# Fitting an antibody to the loops and helices of ybcO

How does an antibody hold a surface that offers exposed backbone in one place, nonpolar side chains in another, and charges of both signs? That is the problem posed by this site on the putative nuclease ybcO from Enterobacteria phage 82. Covering nonpolar surface is favorable, but polar groups that lose their water need new partners.

Target sequence: MADLRKAARGRECQVRIPGVCNGNPETSVLAHIRLTGLCGTGTKPPDLIATIACSACHDEIDRRTHFVDAGYAKECALEGMARTQVIWLKEGVIKA

Starting antibody Fv: VH: QVQLQESGPGLVKPSQTLSLTCSFSGFSLSTSSVAVGWIRQPSGKGLEWLAYILHRGYTTYNPSLKSRLTISKDTSKNQVSLKITSVTAADTAVYFCARLELGGKEYWGQGTLVTVSS VL: DIQMTQSTSSLSASVGDRVTITCRASQRIGNRLAWYQQKPGKAVKLLIYYTNRLQSGVPSRFSGSGSGTDYTLTISSLQQEDFATYFCQQSYGYPWTFGQGTKLEIK

In silico complex, binder last:
Amino acid sequence: MADLRKAARGRECQVRIPGVCNGNPETSVLAHIRLTGLCGTGTKPPDLIATIACSACHDEIDRRTHFVDAGYAKECALEGMARTQVIWLKEGVIKA
Amino acid sequence: QVQLQESGPGLVKPSQTLSLTCSFSGFSLSTSSVAVGWIRQPSGKGLEWLAYILHRGYTTYNPSLKSRLTISKDTSKNQVSLKITSVTAADTAVYFCARLELGGKEYWGQGTLVTVSS
Amino acid sequence: DIQMTQSTSSLSASVGDRVTITCRASQRIGNRLAWYQQKPGKAVKLLIYYTNRLQSGVPSRFSGSGSGTDYTLTISSLQQEDFATYFCQQSYGYPWTFGQGTKLEIK
Repeated sequence: MADLRKAARGRECQVRIPGVCNGNPETSVLAHIRLTGLCGTGTKPPDLIATIACSACHDEIDRRTHFVDAGYAKECALEGMARTQVIWLKEGVIKA
Repeated sequence: QVQLQESGPGLVKPSQTLSLTCSFSGFSLSTSSVAVGWIRQPSGKGLEWLAYILHRGYTTYNPSLKSRLTISKDTSKNQVSLKITSVTAADTAVYFCARLELGGKEYWGQGTLVTVSS
Repeated sequence: DIQMTQSTSSLSASVGDRVTITCRASQRIGNRLAWYQQKPGKAVKLLIYYTNRLQSGVPSRFSGSGSGTDYTLTISSLQQEDFATYFCQQSYGYPWTFGQGTKLEIK
């Protein structure tokens, strides 16, 4: 299993919230998505439950900023995770 | 390439509904990378964001005006519309539509003046 | 709402001058600060987003800086076409709000 946090750096944002996404791959990190039942209070989800996100989209999905409603932000985060996992599979970073 | 043009009534009487249309070209609202919204500027004053609409029909409204605003889209016609109900003189402004996309690019229309007067 | 204050409403300068325009937020905004230019009768043009990043097609004489609540736009060598009104805007919390504007005039 490759280091997913390192693999996410320098990549295009997969969350892509219009008006929020800054489009700068230099700001991208592996942003974890908190889903009920995947981690305890105060712990991070597994690195597979994460999306490549620019700094602006990362703040939005973590609700540090509020350009869009929370439901839309969550949809974008989940789509971002799906796109990220497809990238990992295509590049052999993970195997299914 | 990307162009947006506002159209509106010019003059509206108090208590009536103001309807605005943004017609655009060079892009489509069917993609996830684009939002279209409305901004206004009263004469000699600052700019105020009113509403945005996204490709899935999600909307965001300025909370102070939300009860009077409706934003909608017609993707097949490349149009976004804004309605403001129960207008007063305070709604007199130049109204701009704008496209927001990832990468920080923004494109604004030229604006259309709406005057609310008896 | 987060209030954005541009303390100077009007500023006079000459071509070639270095000009600085300031903007203050009523709370910390995490560098979610943009600068816009508007000439009379013209559409609004985005210059700078996220405090210091230039919008595509904006001349390099424009730059931005700041953090926390205090932000600046700098024009390093003023050109004839730069005489306009300049607005700051925060995108940290909605509604997104603008400063009142600073008009840059020929001295």

All structures and changes in binding described here are predicted, not measured. Numbering runs sequentially along each chain and follows no antibody convention. Each step makes its replacements in the parent, the best design so far.

## Around the antigen-binding loops

Step 1. Would heavy-chain L100V with light-chain Y94E strengthen the modelled grip?

Prediction: No, it stays as poor as the parent's. Shortening a nonpolar side chain in CDR-H3 and exchanging a CDR-L3 ring for an acid leave the antibody, like the starting design, without a reliable placement on the target.

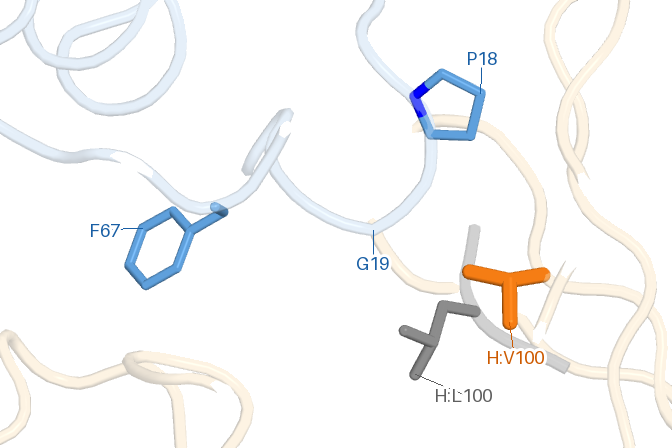
Heavy-chain L100V, with the old side chain gray, the new one orange, and target Pro18, Gly19 and Phe67 blue. The close-ups each come from a single predicted structure, whose polar contacts are dashed; the text counts only contacts that most of the models share.

Step 2. Does the heavy-chain G103E variant show enhanced predicted affinity over the parent?

Prediction: No, it is comparably poor. Glutamate adds charge to CDR-H3 and allows less backbone freedom than glycine, but no trustworthy contacts emerge.

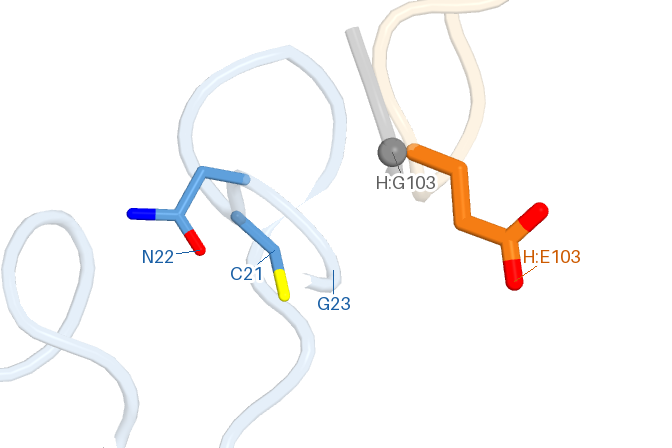
Heavy-chain G103E with target Cys21, Asn22 and Gly23.

Step 3. Does heavy-chain T60E leave the computed affinity unchanged?

Prediction: Yes, it remains just as poor. With an acid in place of this small CDR-H2 hydroxyl side chain, the antibody's position is still uncertain.

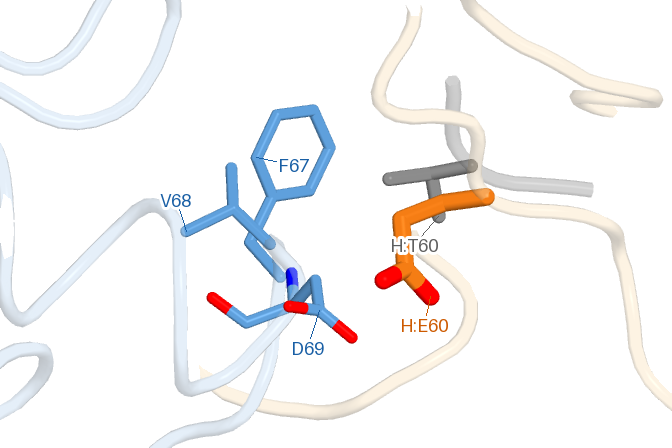
Heavy-chain T60E with target Phe67, Val68 and Asp69.

Step 4. Is heavy-chain R56N with heavy-chain G103E better, worse or the same as the parent?

Prediction: The same, and still poor. Removing a positive charge from CDR-H2 while adding a negative one to CDR-H3 yields no convincing complex.

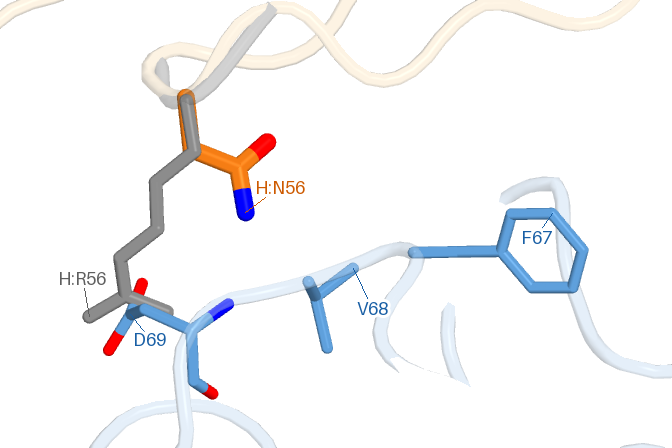
Heavy-chain R56N with target Phe67, Val68 and Asp69, the old binder overlaid on the new pose.

Step 5. Is heavy-chain L54N with light-chain W96F harmful or helpful?

Prediction: Neither, apparently. CDR-H2 becomes more polar and a CDR-L3 ring shrinks, yet the docking remains unresolved.

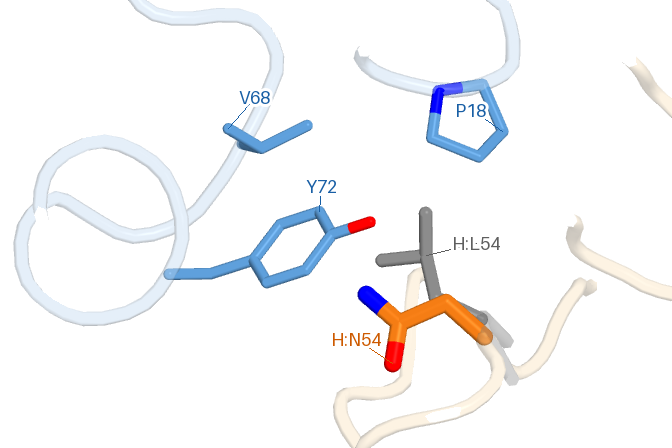
Heavy-chain L54N with target Pro18, Val68 and Tyr72.

Step 6. Does light-chain Y94L weaken or strengthen the expected grip?

Prediction: Neither, it is essentially unchanged. Leucine keeps this CDR-L3 position hydrophobic without the ring or hydroxyl, and neither version gives dependable contacts.

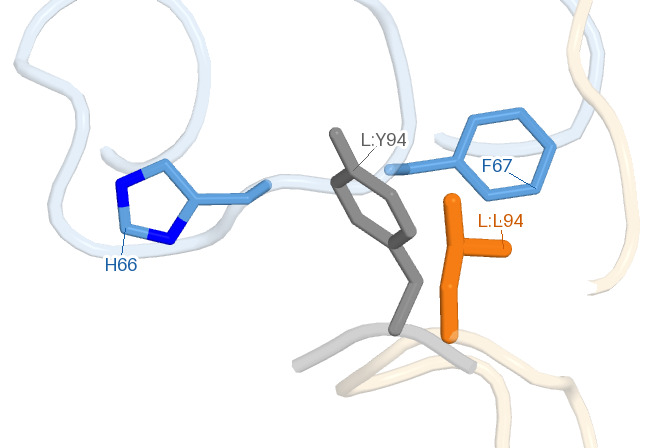
Light-chain Y94L with target His66 and Phe67.

## The third CDRs and the target's loops

Step 7. Would heavy-chain G103Q strengthen the modelled grip?

Prediction: No, it stays equally poor. A neutral amide in CDR-H3 settles the complex no better than the acid does. The starting design is still the parent.

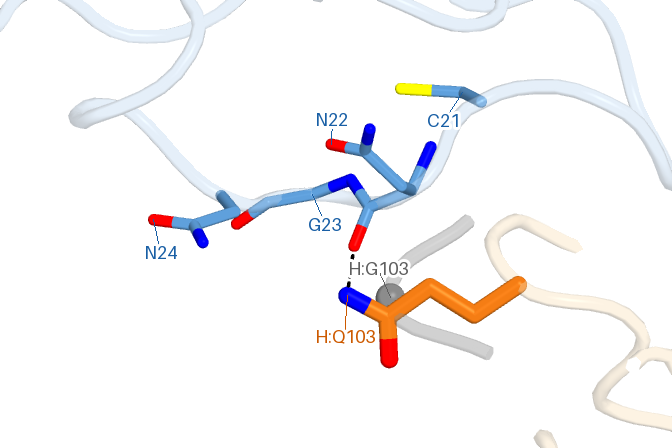
Heavy-chain G103Q with target Cys21, Asn22, Gly23 and Asn24.

Step 8. Does the variant with heavy-chain L102V and G103E show enhanced predicted affinity?

Prediction: Yes, greatly enhanced, and it becomes the parent. CDR-H3 now has a defined seat on a target loop. Heavy-chain Val102 rests against target Arg16 and Cys21, while heavy-chain Glu103 touches target Gly23 and makes a backbone-to-backbone hydrogen bond with Cys21. The gain comes despite this glutamate lying near another acid, target Glu12.

G103E alone brings no benefit in step 2, so the shorter, beta-branched valine matters here, perhaps by fitting the loop better than leucine. Valine is not tested alone, and the gain may need both replacements.

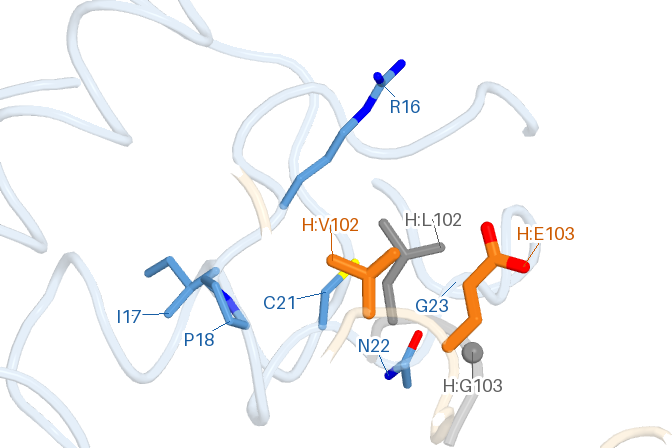
Heavy-chain L102V and G103E with target Arg16, Pro18, Cys21 and Gly23.

Step 9. Do heavy-chain V102M and light-chain Y94N leave the computed affinity intact?

Prediction: Yes, it is about the same, and the parent stays. Heavy-chain Met102 keeps the contact with target Cys21 but loses Arg16. Light-chain Tyr94 lies against target His66, whereas the smaller asparagine only grazes His66 and Phe67. Elsewhere, heavy-chain Ser32 gains hydrogen bonds to target Glu79 and Arg83, while some heavy-chain packing on target Tyr72 and Phe67 disappears. Gains and losses plausibly cancel.

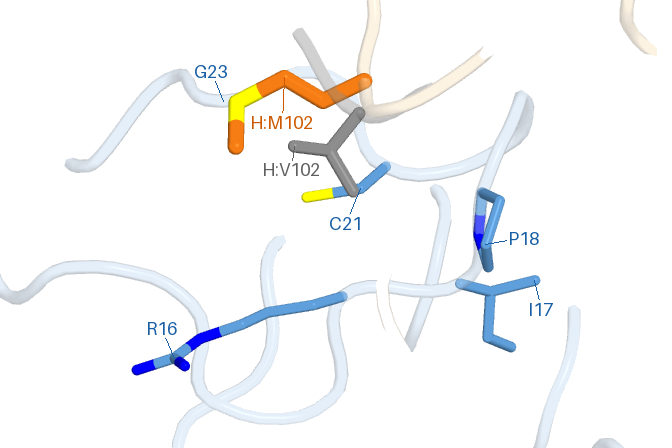
Heavy-chain V102M with target Arg16, Pro18 and Cys21.

Step 10. Is light-chain W96F better, worse or the same as the parent?

Prediction: Better, and it is carried forward. The CDR-L3 tryptophan touches target Phe67, whereas phenylalanine makes no lasting target contact. The antibody shifts: heavy-chain Leu100 moves from target Phe67 to Pro18, heavy-chain His55 hydrogen-bonds to target Glu79, and light-chain Arg32 bonds to the backbone of target Gly19. Heavy-chain Glu103 also leaves the vicinity of target Glu12.

The smaller ring may let the whole interface seat more comfortably. Context seems to matter, since the pair containing it in step 5 brings no gain.

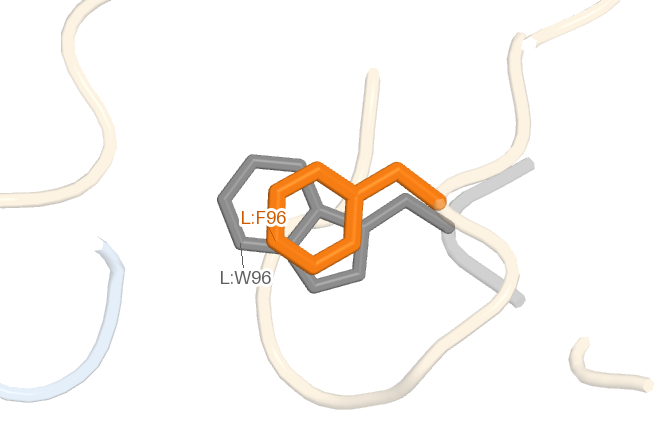
Light-chain W96F, the old binder overlaid on the new pose, with no target residue near enough to draw.

## The heavy chain across loop and helix

Step 11. Are heavy-chain S33D and L54Y together harmful or helpful?

Prediction: Helpful, apparently, and both enter the parent. In CDR-H1, Ser33 only brushes target Arg16 and Pro18, while aspartate forms a salt bridge with Arg16. In CDR-H2, tyrosine keeps leucine's contacts with target Pro18 and Tyr72 and extends to Val68. Charge pairing and a broader packing surface seem to outweigh heavy-chain His55 losing target Tyr72 and Glu79, though the credit cannot be divided between them.

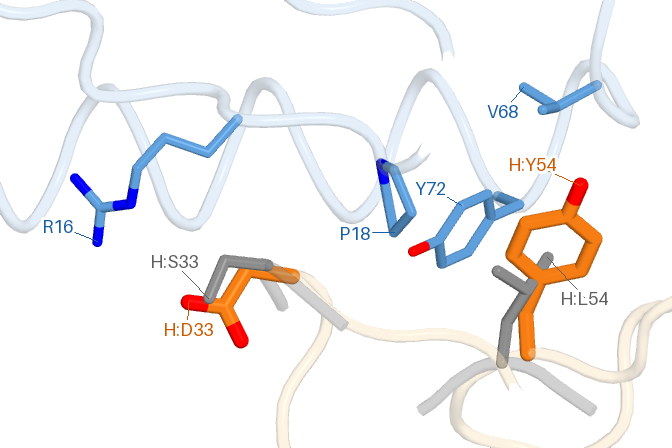
Heavy-chain L54Y and S33D with target Arg16, Pro18, Val68 and Tyr72.

Step 12. Do heavy-chain Y54L and E103G weaken or strengthen the expected grip?

Prediction: They weaken it, and both are discarded. Leucine gives up target Val68. Glycine preserves the backbone bond to target Cys21, which needs no side chain, but loses the packing on Gly23. The antibody also shifts, breaking heavy-chain Ser32's bonds to target Tyr72 and Glu79 and heavy-chain Arg56's salt bridge with target Glu75. Either reversion, or both, could be responsible.

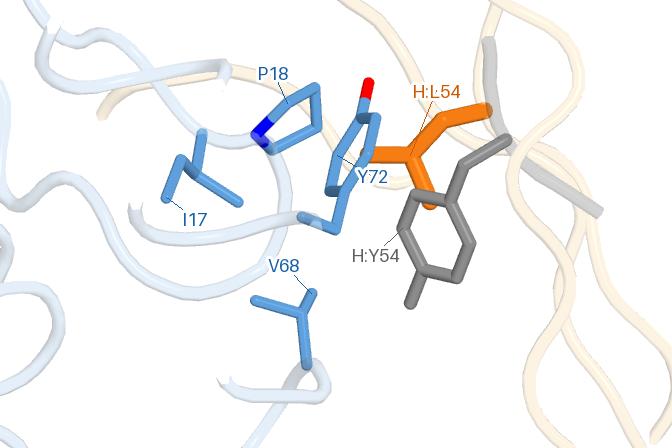
Heavy-chain Y54L with target Ile17, Pro18, Val68 and Tyr72.

Step 13. Would heavy-chain E103P strengthen the modelled grip?

Prediction: No, it weakens the grip, so glutamate stays. Proline lies against target Cys21, Asn22 and Gly23, but the backbone bond to Cys21 is gone, probably because proline has no amide hydrogen to donate. Heavy-chain Asp33 also loses its salt bridge, and heavy-chain Leu100 leaves target Pro18 and Gly19. Touching more residues does not appear to repay these losses.

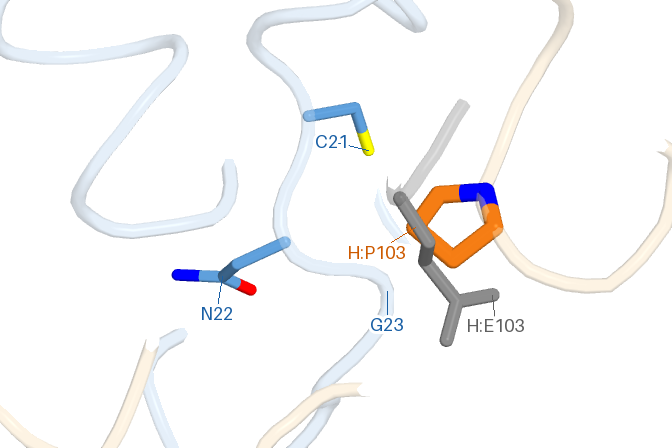
Heavy-chain E103P with target Cys21, Asn22 and Gly23.

Step 14. Does the variant with heavy-chain V34L and R56K show enhanced predicted affinity?

Prediction: Yes, slightly, and it becomes the parent. In CDR-H1, Val34 skims target Pro18 and Tyr72, and leucine skims only Pro18. In CDR-H2, lysine packs against target Glu75 and forms a salt bridge with it, just as arginine does. These nearly identical contacts do not explain the small gain.

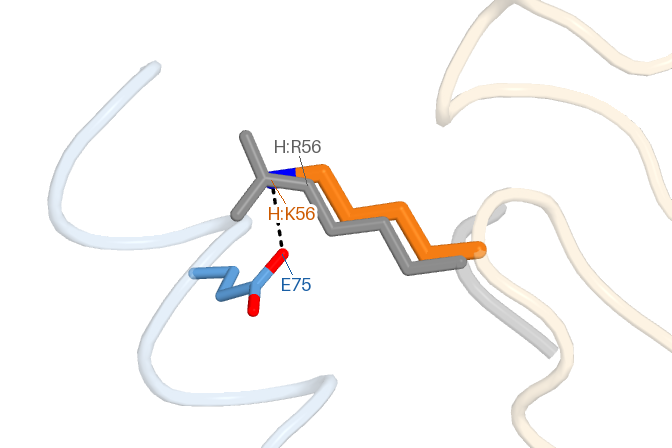
Heavy-chain R56K with target Glu75.

Step 15. Does heavy-chain L34V leave the computed affinity intact?

Prediction: Yes, it is intact, and the parent keeps leucine. Valine recovers its faint contact with target Tyr72. Heavy-chain His55 and light-chain Phe96 gain some packing, while light-chain Arg32 loses its bond to target Gly19. Heavy-chain position 34 seems to accept either residue, which tentatively points to lysine for the slight gain in step 14.

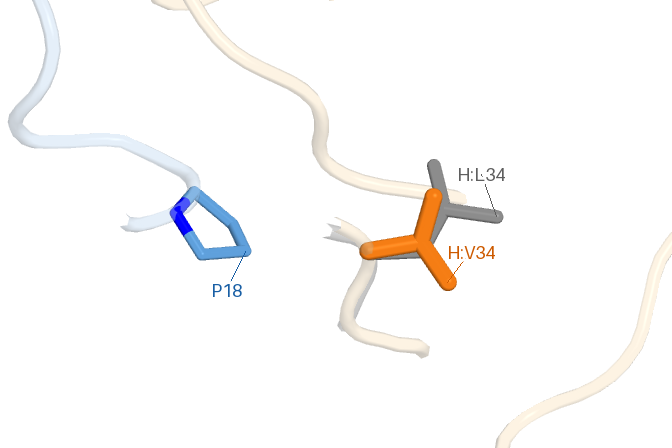
Heavy-chain L34V with target Pro18.

## Charged and polar positions in the heavy-chain loops

Step 16. Is heavy-chain V102K better, worse or the same as the parent?

Prediction: Better, and lysine is kept. Valine touches target Arg16 and Cys21, whereas lysine retains only Cys21, so its own contacts do not explain the result. The additions lie in CDR-H1: heavy-chain Asp33 now packs against target Arg16, and heavy-chain Ser32 gains contact with target Cys76 and a backbone hydrogen bond to Glu79. Heavy-chain Tyr54 loses target Val68. Flexible lysine may give the target's arginine room to settle against its aspartate partner.

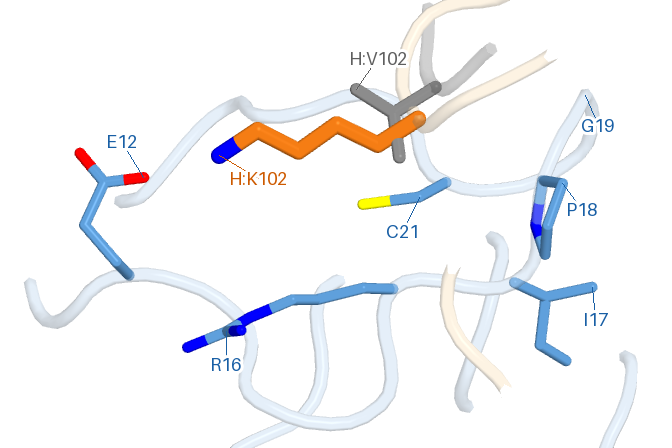
Heavy-chain V102K with target Glu12, Arg16 and Cys21.

Step 17. Is heavy-chain E106T harmful or helpful?

Prediction: Harmful, apparently, so the parent stands. Neither side chain at this CDR-H3 position touches the target consistently. Yet heavy-chain Asp33 loses its salt bridge with target Arg16, and heavy-chain Ser32 its backbone bond to target Glu79. New contacts with target Val68, Asn22 and Phe67 seem not to compensate. The glutamate may act indirectly, supporting the shape of the antibody's loops.

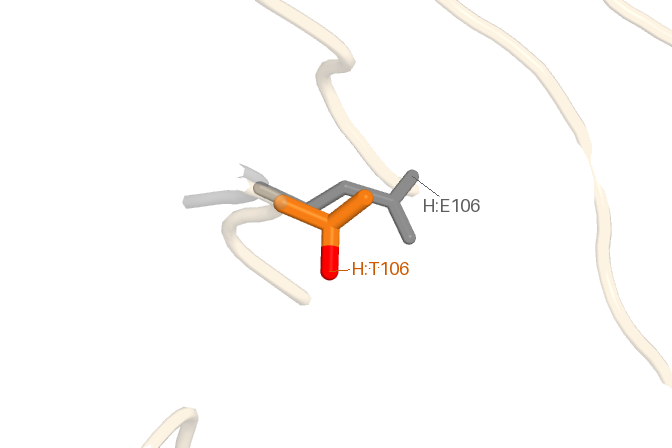
Heavy-chain E106T, with no target residue near enough to draw.

Step 18. Do heavy-chain T31I and H55Y weaken or strengthen the expected grip?

Prediction: Neither, the grip is essentially unchanged, and the pair is not kept. In CDR-H1, threonine scarcely reaches target Glu79, and isoleucine has no persistent contact. In CDR-H2, histidine's packing on target Glu75 gives way to a tyrosine hydrogen bond with Glu79. Heavy-chain Ser32 gains a bond to target Arg83 but loses its Cys76 contact and its backbone bond to Glu79, which looks like an even trade.

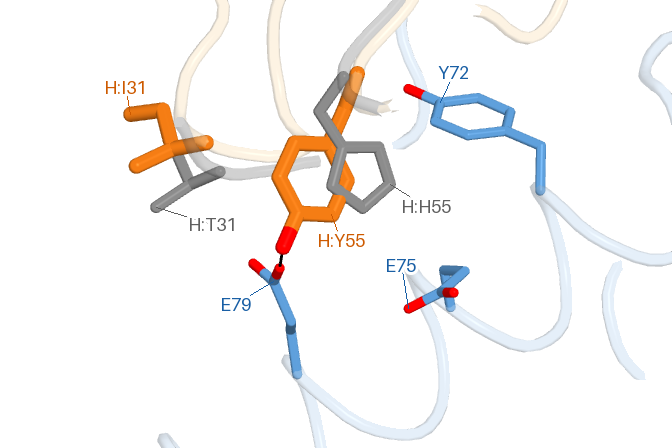
Heavy-chain H55Y and T31I with target Tyr72, Glu75 and Glu79.

## The whole interface

The best design comes from step 16 and is predicted to bind far better than the start, with a confidently modelled interface. It carries heavy-chain S33D, V34L, L54Y, R56K, L102K and G103E, plus light-chain W96F.

Final sequence: VH: QVQLQESGPGLVKPSQTLSLTCSFSGFSLSTSDLAVGWIRQPSGKGLEWLAYIYHKGYTTYNPSLKSRLTISKDTSKNQVSLKITSVTAADTAVYFCARLEKEGKEYWGQGTLVTVSS VL: DIQMTQSTSSLSASVGDRVTITCRASQRIGNRLAWYQQKPGKAVKLLIYYTNRLQSGVPSRFSGSGSGTDYTLTISSLQQEDFATYFCQQSYGYPFTFGQGTKLEIK

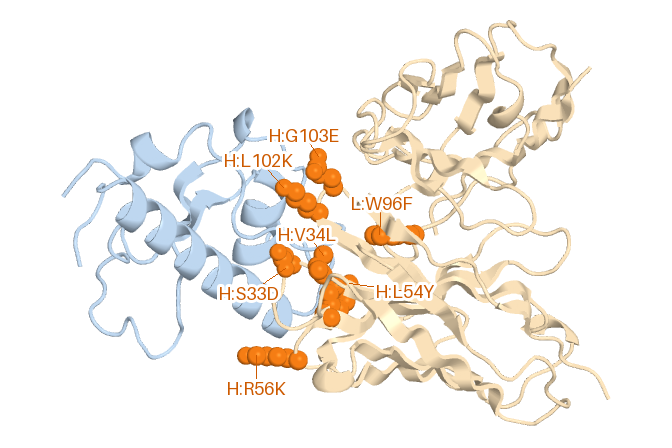
The final complex, with the target pale blue, the binder pale orange and side chains that differ from the start as orange spheres.

Along the target loop from Arg16 to Gly23, the predictions favor backbone pairing surrounded by packing. Heavy-chain Glu101 and Glu103 pair their backbones with target Gly19 and Cys21, while heavy-chain Ala35, Tyr54 and Leu100 cover target Pro18 with nonpolar surface. Light-chain Arg32 and Arg53 add hydrogen bonds to the loop's backbone. At heavy-chain position 102, lysine is favored over valine, and valine over leucine.

Around that core, they favor matched charges: an acid at heavy-chain position 33 for target Arg16, and a base at heavy-chain position 56 for target Glu75. The target helix meets aromatic rings from heavy-chain Tyr54 and Tyr58 and the small, hydrogen-bonding heavy-chain Ser32. Light-chain position 96 does better with phenylalanine than tryptophan once the antibody is seated.

The predictions argue against proline at heavy-chain position 103, against returning heavy-chain positions 54 and 103 together to leucine and glycine, and against threonine in place of heavy-chain Glu106, which appears to matter even without a steady contact of its own.